# Fitting a helical minibinder to a Pseudomonas antitoxin

The site on this antitoxin poses a problem of mixed chemistry. Aromatic and aliphatic side chains lie among charged ones, and helices give way to loops with exposed backbone groups. A binder has to cover the nonpolar surface without leaving polar groups stranded away from water. The target is a Pseudomonas protein containing an Xre/MbcA/ParS toxin-binding domain, and the 70-residue binder meets it with two helices.

Target sequence: MLHDLVHEGLPFEYLDRIASLLQAQRVVITKAICIAPSTLARRAIAGRFNAVESDRLVALVAVFEEALSLFENDVAAATEWMSSPVRGLGSKCPLDMLGTRVETKAVFDFIGQLERGVLV

Starting binder: MERAIKRIKKLIKRQIKIIAKLAKQLKQMKRKGKSKKKIKKKEKILEHAIMLYIHLKEMLIMLERAKAAQ

Co-folded model of the target and the binder:
């Protein structure tokens, strides 16, 4: 079901729903998924994102939900952390690590290590 | 912010105990003459645990600053 929706492209209204979820400006979301303003305008007209953009949106929500768990569902704390450089992630912000699956996995793994206090 | 701060403080307290346990284990391994390979592996685990502690402390600072700005 979700893989079919990502393949078809997420509806454009998901942009504002995700921004609301993070309590963040729309531009925070569009930067995180690496979409240029001209491309975003075309997606607004088309009514959907493409498959790559949609996959990045899903990854963003998934990482955010992991960060929420770490911060006891405090949205402001989770969003603040995701916007902050993290030395253990090469001084990148988690929001800047959604462009590739390797980087996204690194964020997931790091949150898990903080939750457990150990590597595994 | 207060729930998150409380949670991070709890994780820091737990991390201190993890580091202390690892340090004690490492000291015992050196006294027992364990292999250099086993000692080096344990040292890397301890280093990682200390790195996680540092990140938790940085998270607490970030949250305290964010709370103060509210």
């Amino acid at each position: 079901m979700l893989h079919d929706l990502v393949h078809e492209g997420l509806p454009f209204e998901y942009l504002d729903r995700i921004a609301s979820l993070l309590q963040a400006q729309r531009v925070v979301i569009t930067k995180a998924i690496c979409i240029a303003p001209s491309t975003l305008a075309r997606r607004a007209i088309a009514g959907r994102f493409n498959a790559v953009e949609s996959d990045r949106l899903v990854a963003l929500v998934a990482v955010f939900e992991e960060a929420l768990s770490l911060f006891e569902n405090d949205v402001a704390a989770a969003t603040e952390w995701m916007s902050s450089p993290v030395r253990g992630l090469g001084s990148k912000c988690p929001l800047d690590m959604l462009g590739t699956r390797v980087e996204t996995k690194a964020v997931f793994d790091f949150i898990g290590q903080l939750e457990r206090g150990v590597l595994v | 912010m207060e729930r998150a701060i409380k949670r991070i403080k709890k994780l820091i307290k737990r991390q201190i105990k993890i580091i202390a346990k690892l340090a004690k284990q490492l000291k015992q391994m050196k006294r027992k003459g364990k292999s250099k390979k086993k000692i080096k592996k344990k040292e890397k685990i301890l280093e990682h645990a200390i790195m996680l502690y540092i990140h938790l402390k940085e998270m607490l600072i970030m949250l305290e600053r964010a709370k103060a700005a509210q």

All structures and changes in binding described here are computed predictions, and none comes from a measurement. Each variant makes a single replacement in the best design so far and is compared with that design.

## Q15H

With Q15H, in the binder's first helix, computed binding holds steady. Gln15 lies against target Gly117 and hydrogen bonds to its backbone, while histidine makes the same kinds of contact with target Leu114. One backbone partner seems to substitute for another, although contacts also shift elsewhere. The starting design stays.

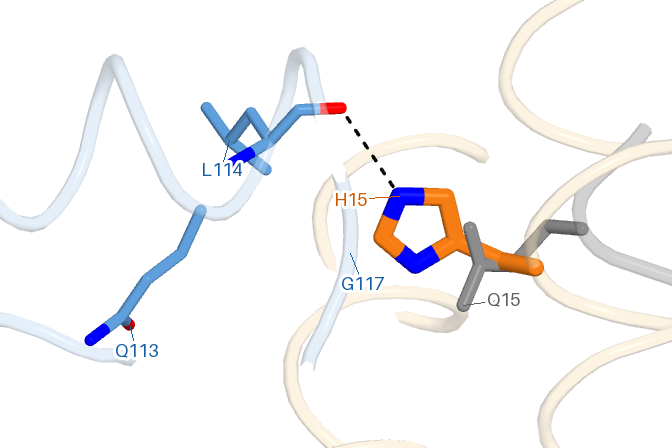
Q15H beside target Gln113, Leu114 and Gly117, with the old side chain gray, the new one orange and target residues blue. In every panel, a dashed line is a polar contact in that particular model; the text counts only contacts that most of the models share.

## M59E

M59E, in the second helix, sends computed binding sharply down. Met59 sits among target Leu70, Phe71, Trp81 and Leu114, whereas the glutamate variant has no reliably predicted binding arrangement. The likely cause is the cost of stripping water from a carboxylate in such nonpolar surroundings. Methionine is kept.

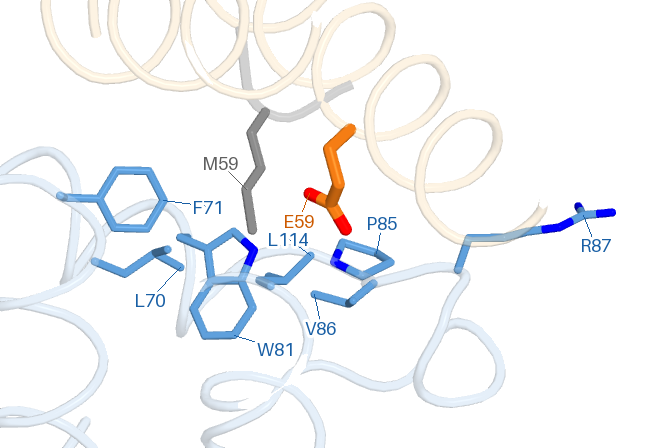
M59E with target Leu70, Phe71, Trp81, Leu114 and neighboring residues.

## L11I

The L11I variant underperforms in silico. Leu11, on the first helix, only grazes target Leu70, Leu114 and Glu115, and isoleucine grazes just the leucines. Such faint contacts explain little. Isoleucine branches close to the backbone and may suit the helix less well, so leucine stays.

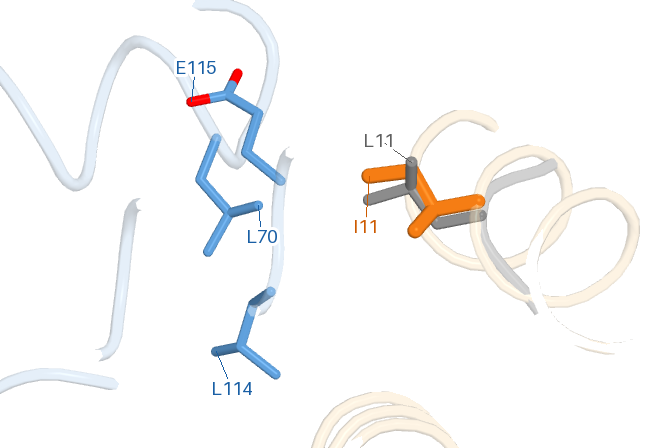
L11I near target Leu70, Leu114 and Glu115.

## E58P

E58P is expected to give a weaker binder. Glu58, in the second helix, forms a salt bridge with target Arg87, and proline has no lasting contact with the target. Proline removes both the charge and a backbone NH that the helix uses, and either loss could matter. It is dropped.

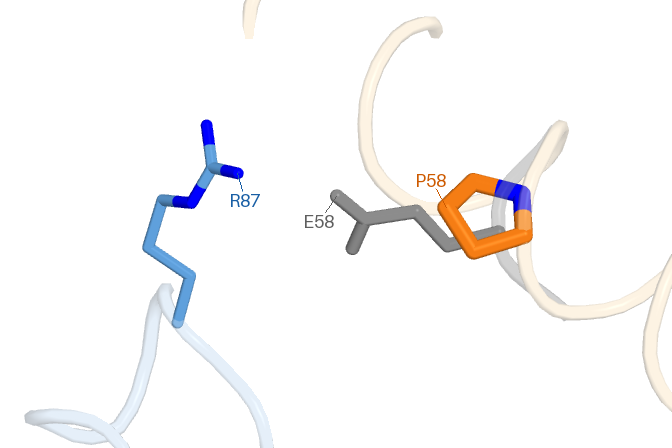
E58P opposite target Arg87.

## Q15G

The modelled interface deteriorates with Q15G. Glycine gives up the hydrogen bond and packing that Gln15 makes with target Gly117, and contacts shift elsewhere in both helices. Since histidine is tolerated, the position probably needs a side chain that can bond to the target backbone, though glycine may also loosen the helix. Gln15 remains.

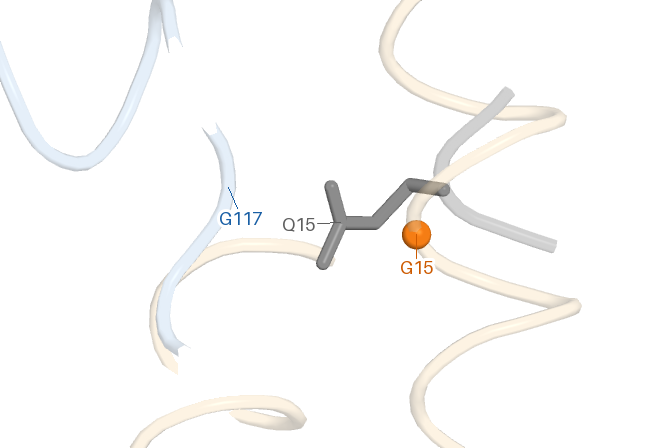
Q15G next to target Gly117.

## A4V

A4V ranks far lower and is discarded. Ala4, early in the first helix, rests against target Phe71 and Asp74. With valine, the complex can no longer be modelled with confidence. The proteins probably approach so closely here that two extra methyl groups do not fit.

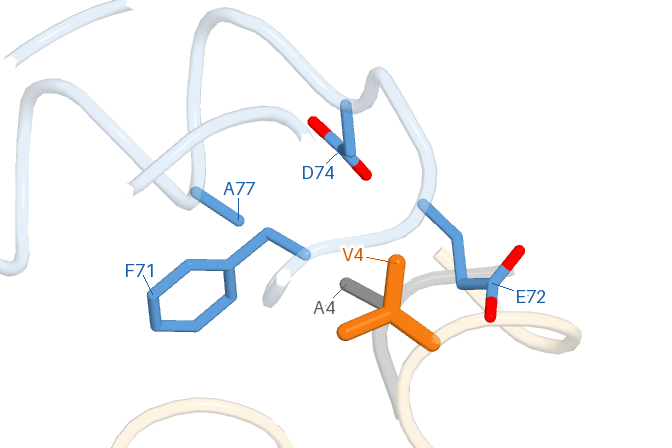
A4V with target Phe71, Glu72, Asp74 and Ala77.

## M1F

Computed binding goes up with M1F, at the binder's N-terminus. Like methionine, phenylalanine lies on target Ala76 and Ala77 and makes a backbone hydrogen bond to target Asp74, but it also reaches target Glu80. Nearby, binder Ala4 gains a backbone hydrogen bond to Asp74. A flat, rigid ring plausibly covers the small alanines better than a flexible chain does. This variant becomes the best design so far.

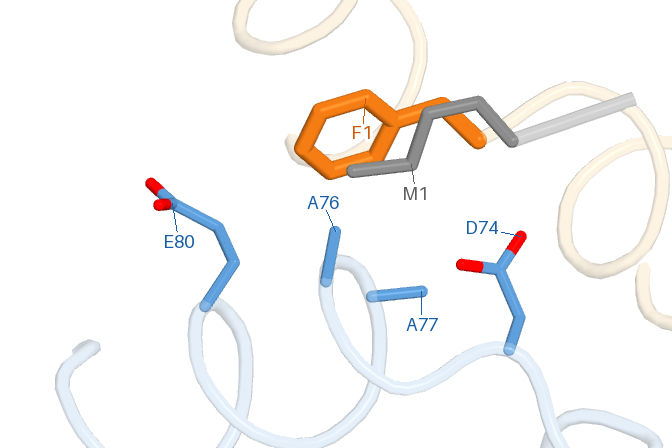
M1F against target Asp74, Ala76, Ala77 and Glu80.

## E58D

The E58D variant outperforms the best design so far in silico. Both acids form a salt bridge with target Arg87, so the contacts alone do not explain the gain. Aspartate is one methylene shorter and may give up less freedom on pairing. Asp58 is carried forward along with Phe1.

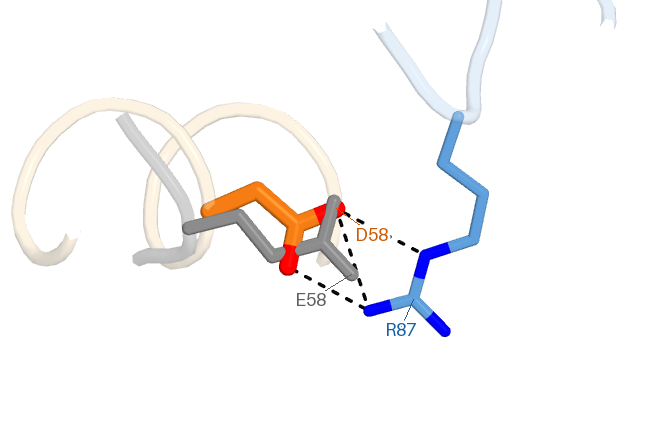
E58D facing target Arg87.

## R14K

R14K leaves the ranking essentially unchanged. Arg14, in the first helix, hydrogen bonds to the backbone of target Glu115 and Arg116 and leans on the latter. Lysine keeps only the bond to Glu115, which suggests that a positive donor at this helix end is sufficient. With nothing gained, arginine stays.

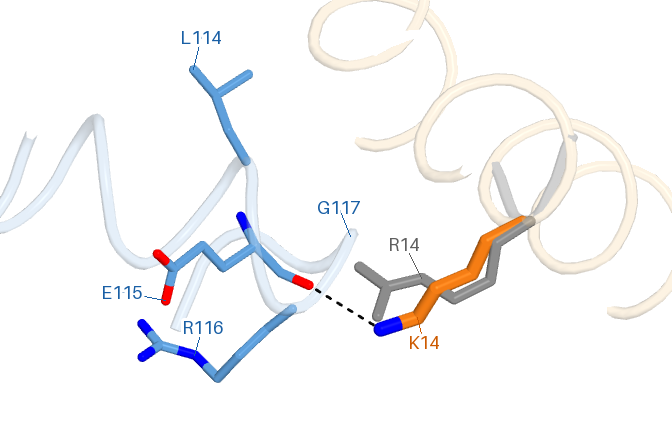
R14K beside target Leu114, Glu115, Arg116 and Gly117.

## L56H

The L56H variant is expected to be a much weaker binder. Leu56, in the second helix, presses against target Leu114, and with histidine no dependable model of the complex emerges. A polar, rigid ring probably fits poorly where two aliphatic side chains meet. Leucine is retained.

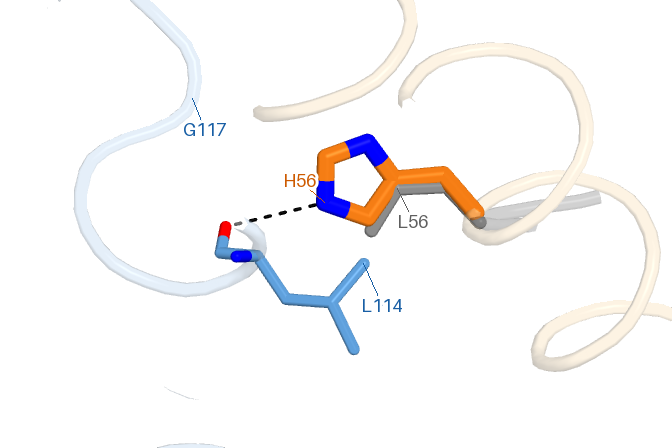
L56H near target Leu114 and Gly117.

## L22A

L22A performs about as well in silico as the best design so far. Neither leucine nor alanine at this first-helix position touches the target consistently, which fits the lack of effect. The replacement is not adopted.

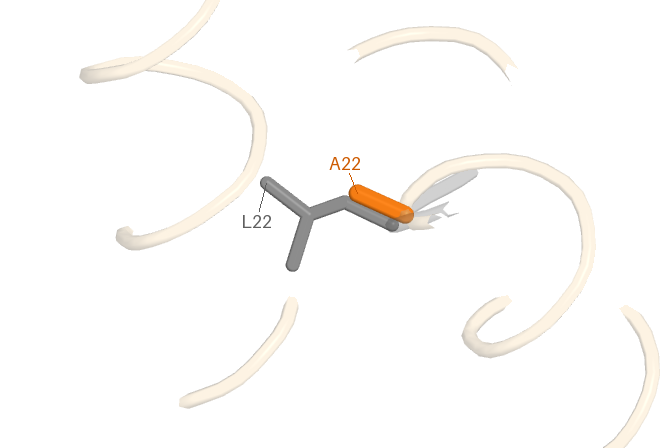
L22A, with no target residue close enough to be drawn.

## Q15R

Computed binding goes down with Q15R. Arginine merely brushes target Arg116 and Gly117, and the hydrogen bond made by Gln15 disappears. Neighboring binder Arg14 also loses its hold on target Glu115 and Arg116, although binder Arg7 gains a salt bridge to Glu115. A long cation may crowd or repel the nearby arginines. As with glycine, a lost backbone bond accompanies the decline, and glutamine stays.

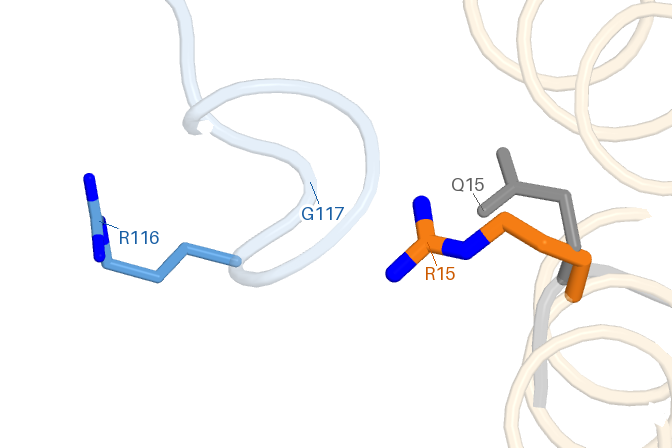
Q15R alongside target Arg116 and Gly117.

## L56M

The modelled interface neither improves nor deteriorates with L56M. Methionine meets target Leu114 just as leucine does. Together with the histidine result, this suggests that the position needs a nonpolar chain but allows some variation in shape. Leu56 is left in place.

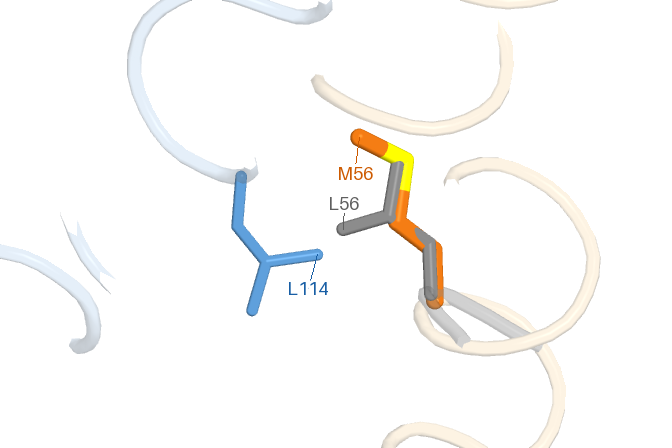
L56M against target Leu114.

## F1W

F1W ranks lower. Tryptophan keeps the contacts of Phe1 with target Asp74, Ala76, Ala77 and Glu80. However, binder Ala4 loses its backbone hydrogen bond to Asp74, and binder Ala66 loses touch with Glu80. The larger ring may nudge these neighbors away from the target, so phenylalanine is kept.

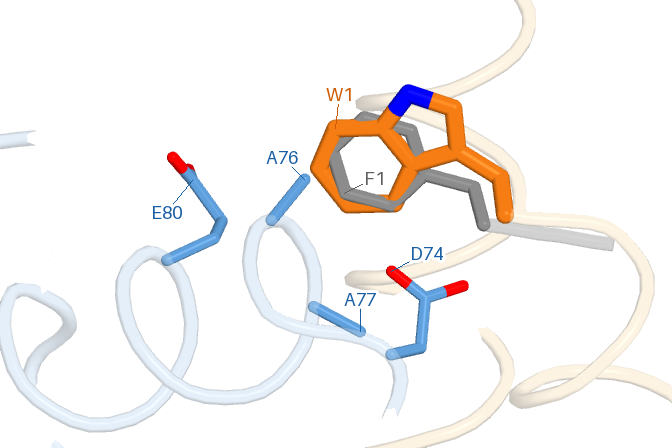
F1W with target Asp74, Ala76, Ala77 and Glu80.

## F1Y

With F1Y, computed binding is about the same. Tyrosine keeps the backbone bond to target Asp74 and covers target Ala76 and Ala77, but no longer packs against target Glu80. The benefit at this position therefore seems to come from a six-membered ring over the alanines more than from reaching Glu80. Phe1 stays.

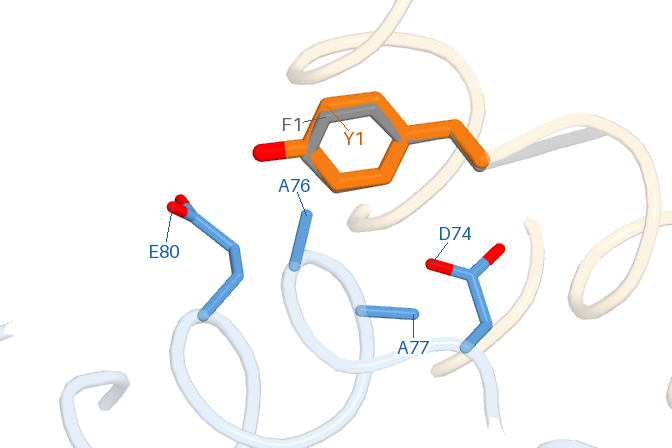
F1Y over target Asp74, Ala76, Ala77 and Glu80.

## H55E

The H55E variant is expected to bind about as strongly as the best design so far. His55, in the second helix, lies against target Gly88 and Phe110. Glutamate touches target Val86, Phe110 and Leu114 and hydrogen bonds to the Gly88 backbone, while some other contacts rearrange. That polar partner may explain why an acid is tolerated here and not at binder position 59. Histidine is retained.

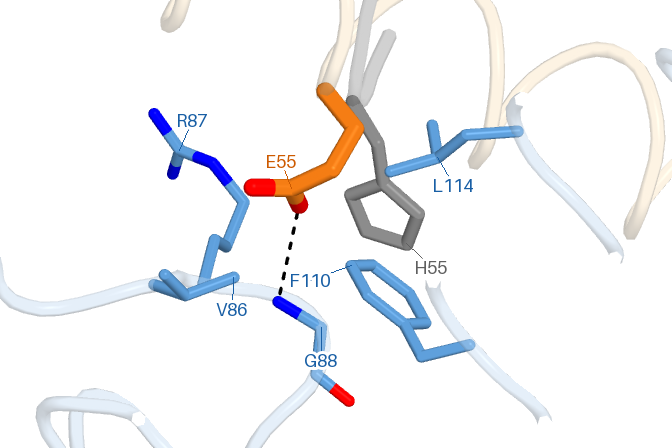
H55E among target Val86, Arg87, Gly88, Phe110 and Leu114.

## L63W

The modelled interface deteriorates with L63W. Leu63, late in the second helix, covers target Phe71 and Ala77. Tryptophan keeps these contacts, reaches target Glu80 and hydrogen bonds to the Ala77 backbone. Among other shifts, though, binder Met59 loses contact with target Leu70. The bulky ring may disturb the neighboring fit by more than its new contacts repay, and it is not kept.

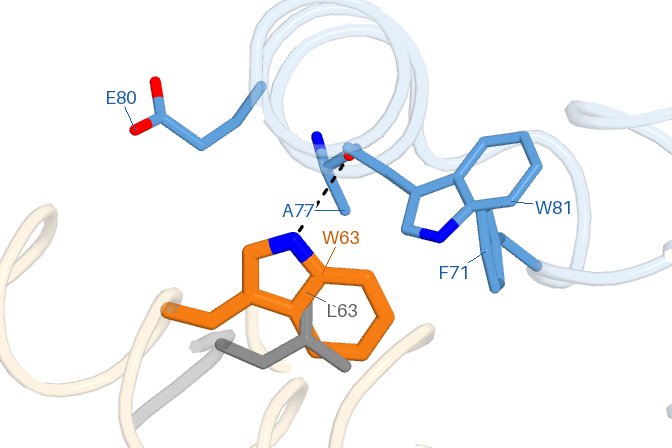
L63W beside target Phe71, Ala77, Glu80 and Trp81.

## L52Y

L52Y underperforms in silico. Leu52, in the second helix, nestles against target Gln113, Gly117 and Val118, and tyrosine adds target Leu114 to these. No contact is lost, so the cause is unclear, although the ring may be too large or its hydroxyl poorly placed. Leucine stays.

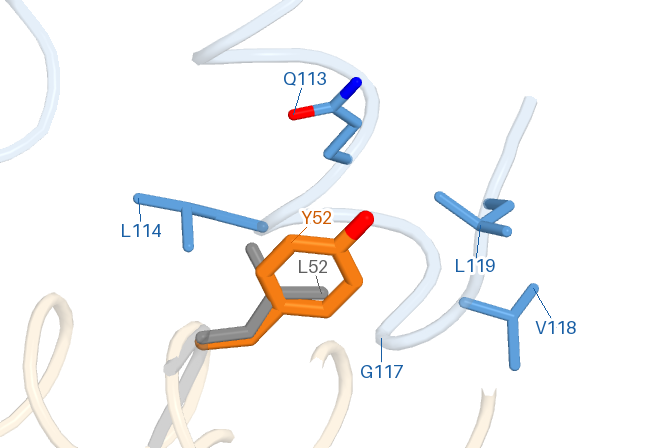
L52Y with target Gln113, Leu114, Gly117, Val118 and Leu119.

## R7F

R7F is expected to make a weaker binder. Arg7, in the first helix, lies along target Glu72. Phenylalanine keeps that contact and adds target Leu70, while binder Arg3 loses its hydrogen bond to the backbone of target Asn73. Removing a positive charge beside an acidic residue probably costs more than the extra packing returns. Arginine is kept.

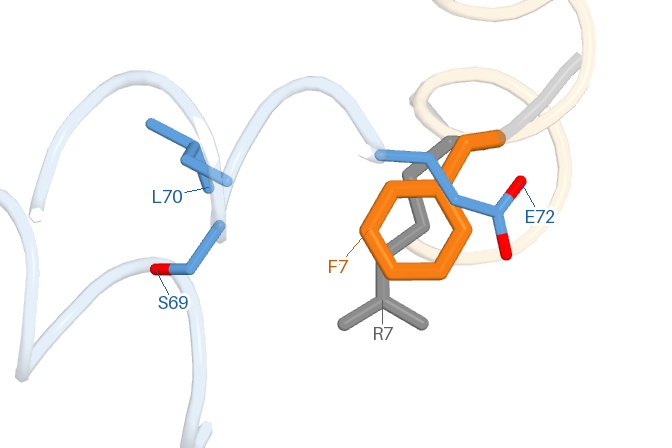
R7F near target Ser69, Leu70 and Glu72.

## The final design

The best design overall carries M1F and E58D. It ranks far higher than the starting binder, and its interface is predicted with confidence.

Final binder: FERAIKRIKKLIKRQIKIIAKLAKQLKQMKRKGKSKKKIKKKEKILEHAIMLYIHLKDMLIMLERAKAAQ

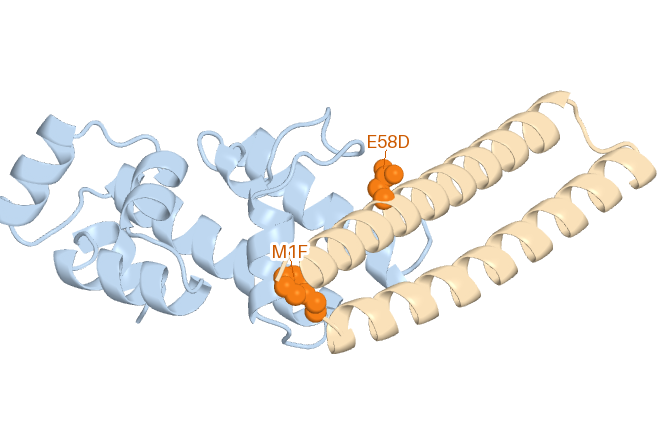
The whole final complex, with the target pale blue, the binder pale orange and the side chains that differ from the start as orange spheres.

## What the predictions favor against this target

The predictions favor a closely fitted nonpolar center. Binder Met59 lies among target Leu70, Phe71, Trp81 and Leu114, and leucine or methionine at binder position 56 meets Leu114. Binder position 4 is best left as a small alanine against target Phe71 and Asp74. The largest predicted losses come from a charge at 59, a polar ring at 56 and added bulk at 4. Binder positions 52 and 63 favor leucine over the larger aromatics tried, even though those touch more of the target, and position 11 favors leucine over isoleucine.

Around this center, the models favor phenylalanine or tyrosine at binder position 1, over target Ala76 and Ala77, and an acid at binder position 58 to pair with target Arg87, preferably aspartate. The target backbone from Leu114 to Gly117 is well served by hydrogen bond donors on the binder: arginine or lysine at 14, and glutamine or histidine at 15. Binder Arg7 suits the acidic edge at target Glu72, while binder positions 22 and 55 tolerate the replacements tried.

At these outer positions, the predictions argue against tryptophan at 1, phenylalanine at 7, glycine or arginine at 15, and proline at 58. Throughout, side chains matched to their surroundings in size and polarity fare better in the models than those that simply add contacts.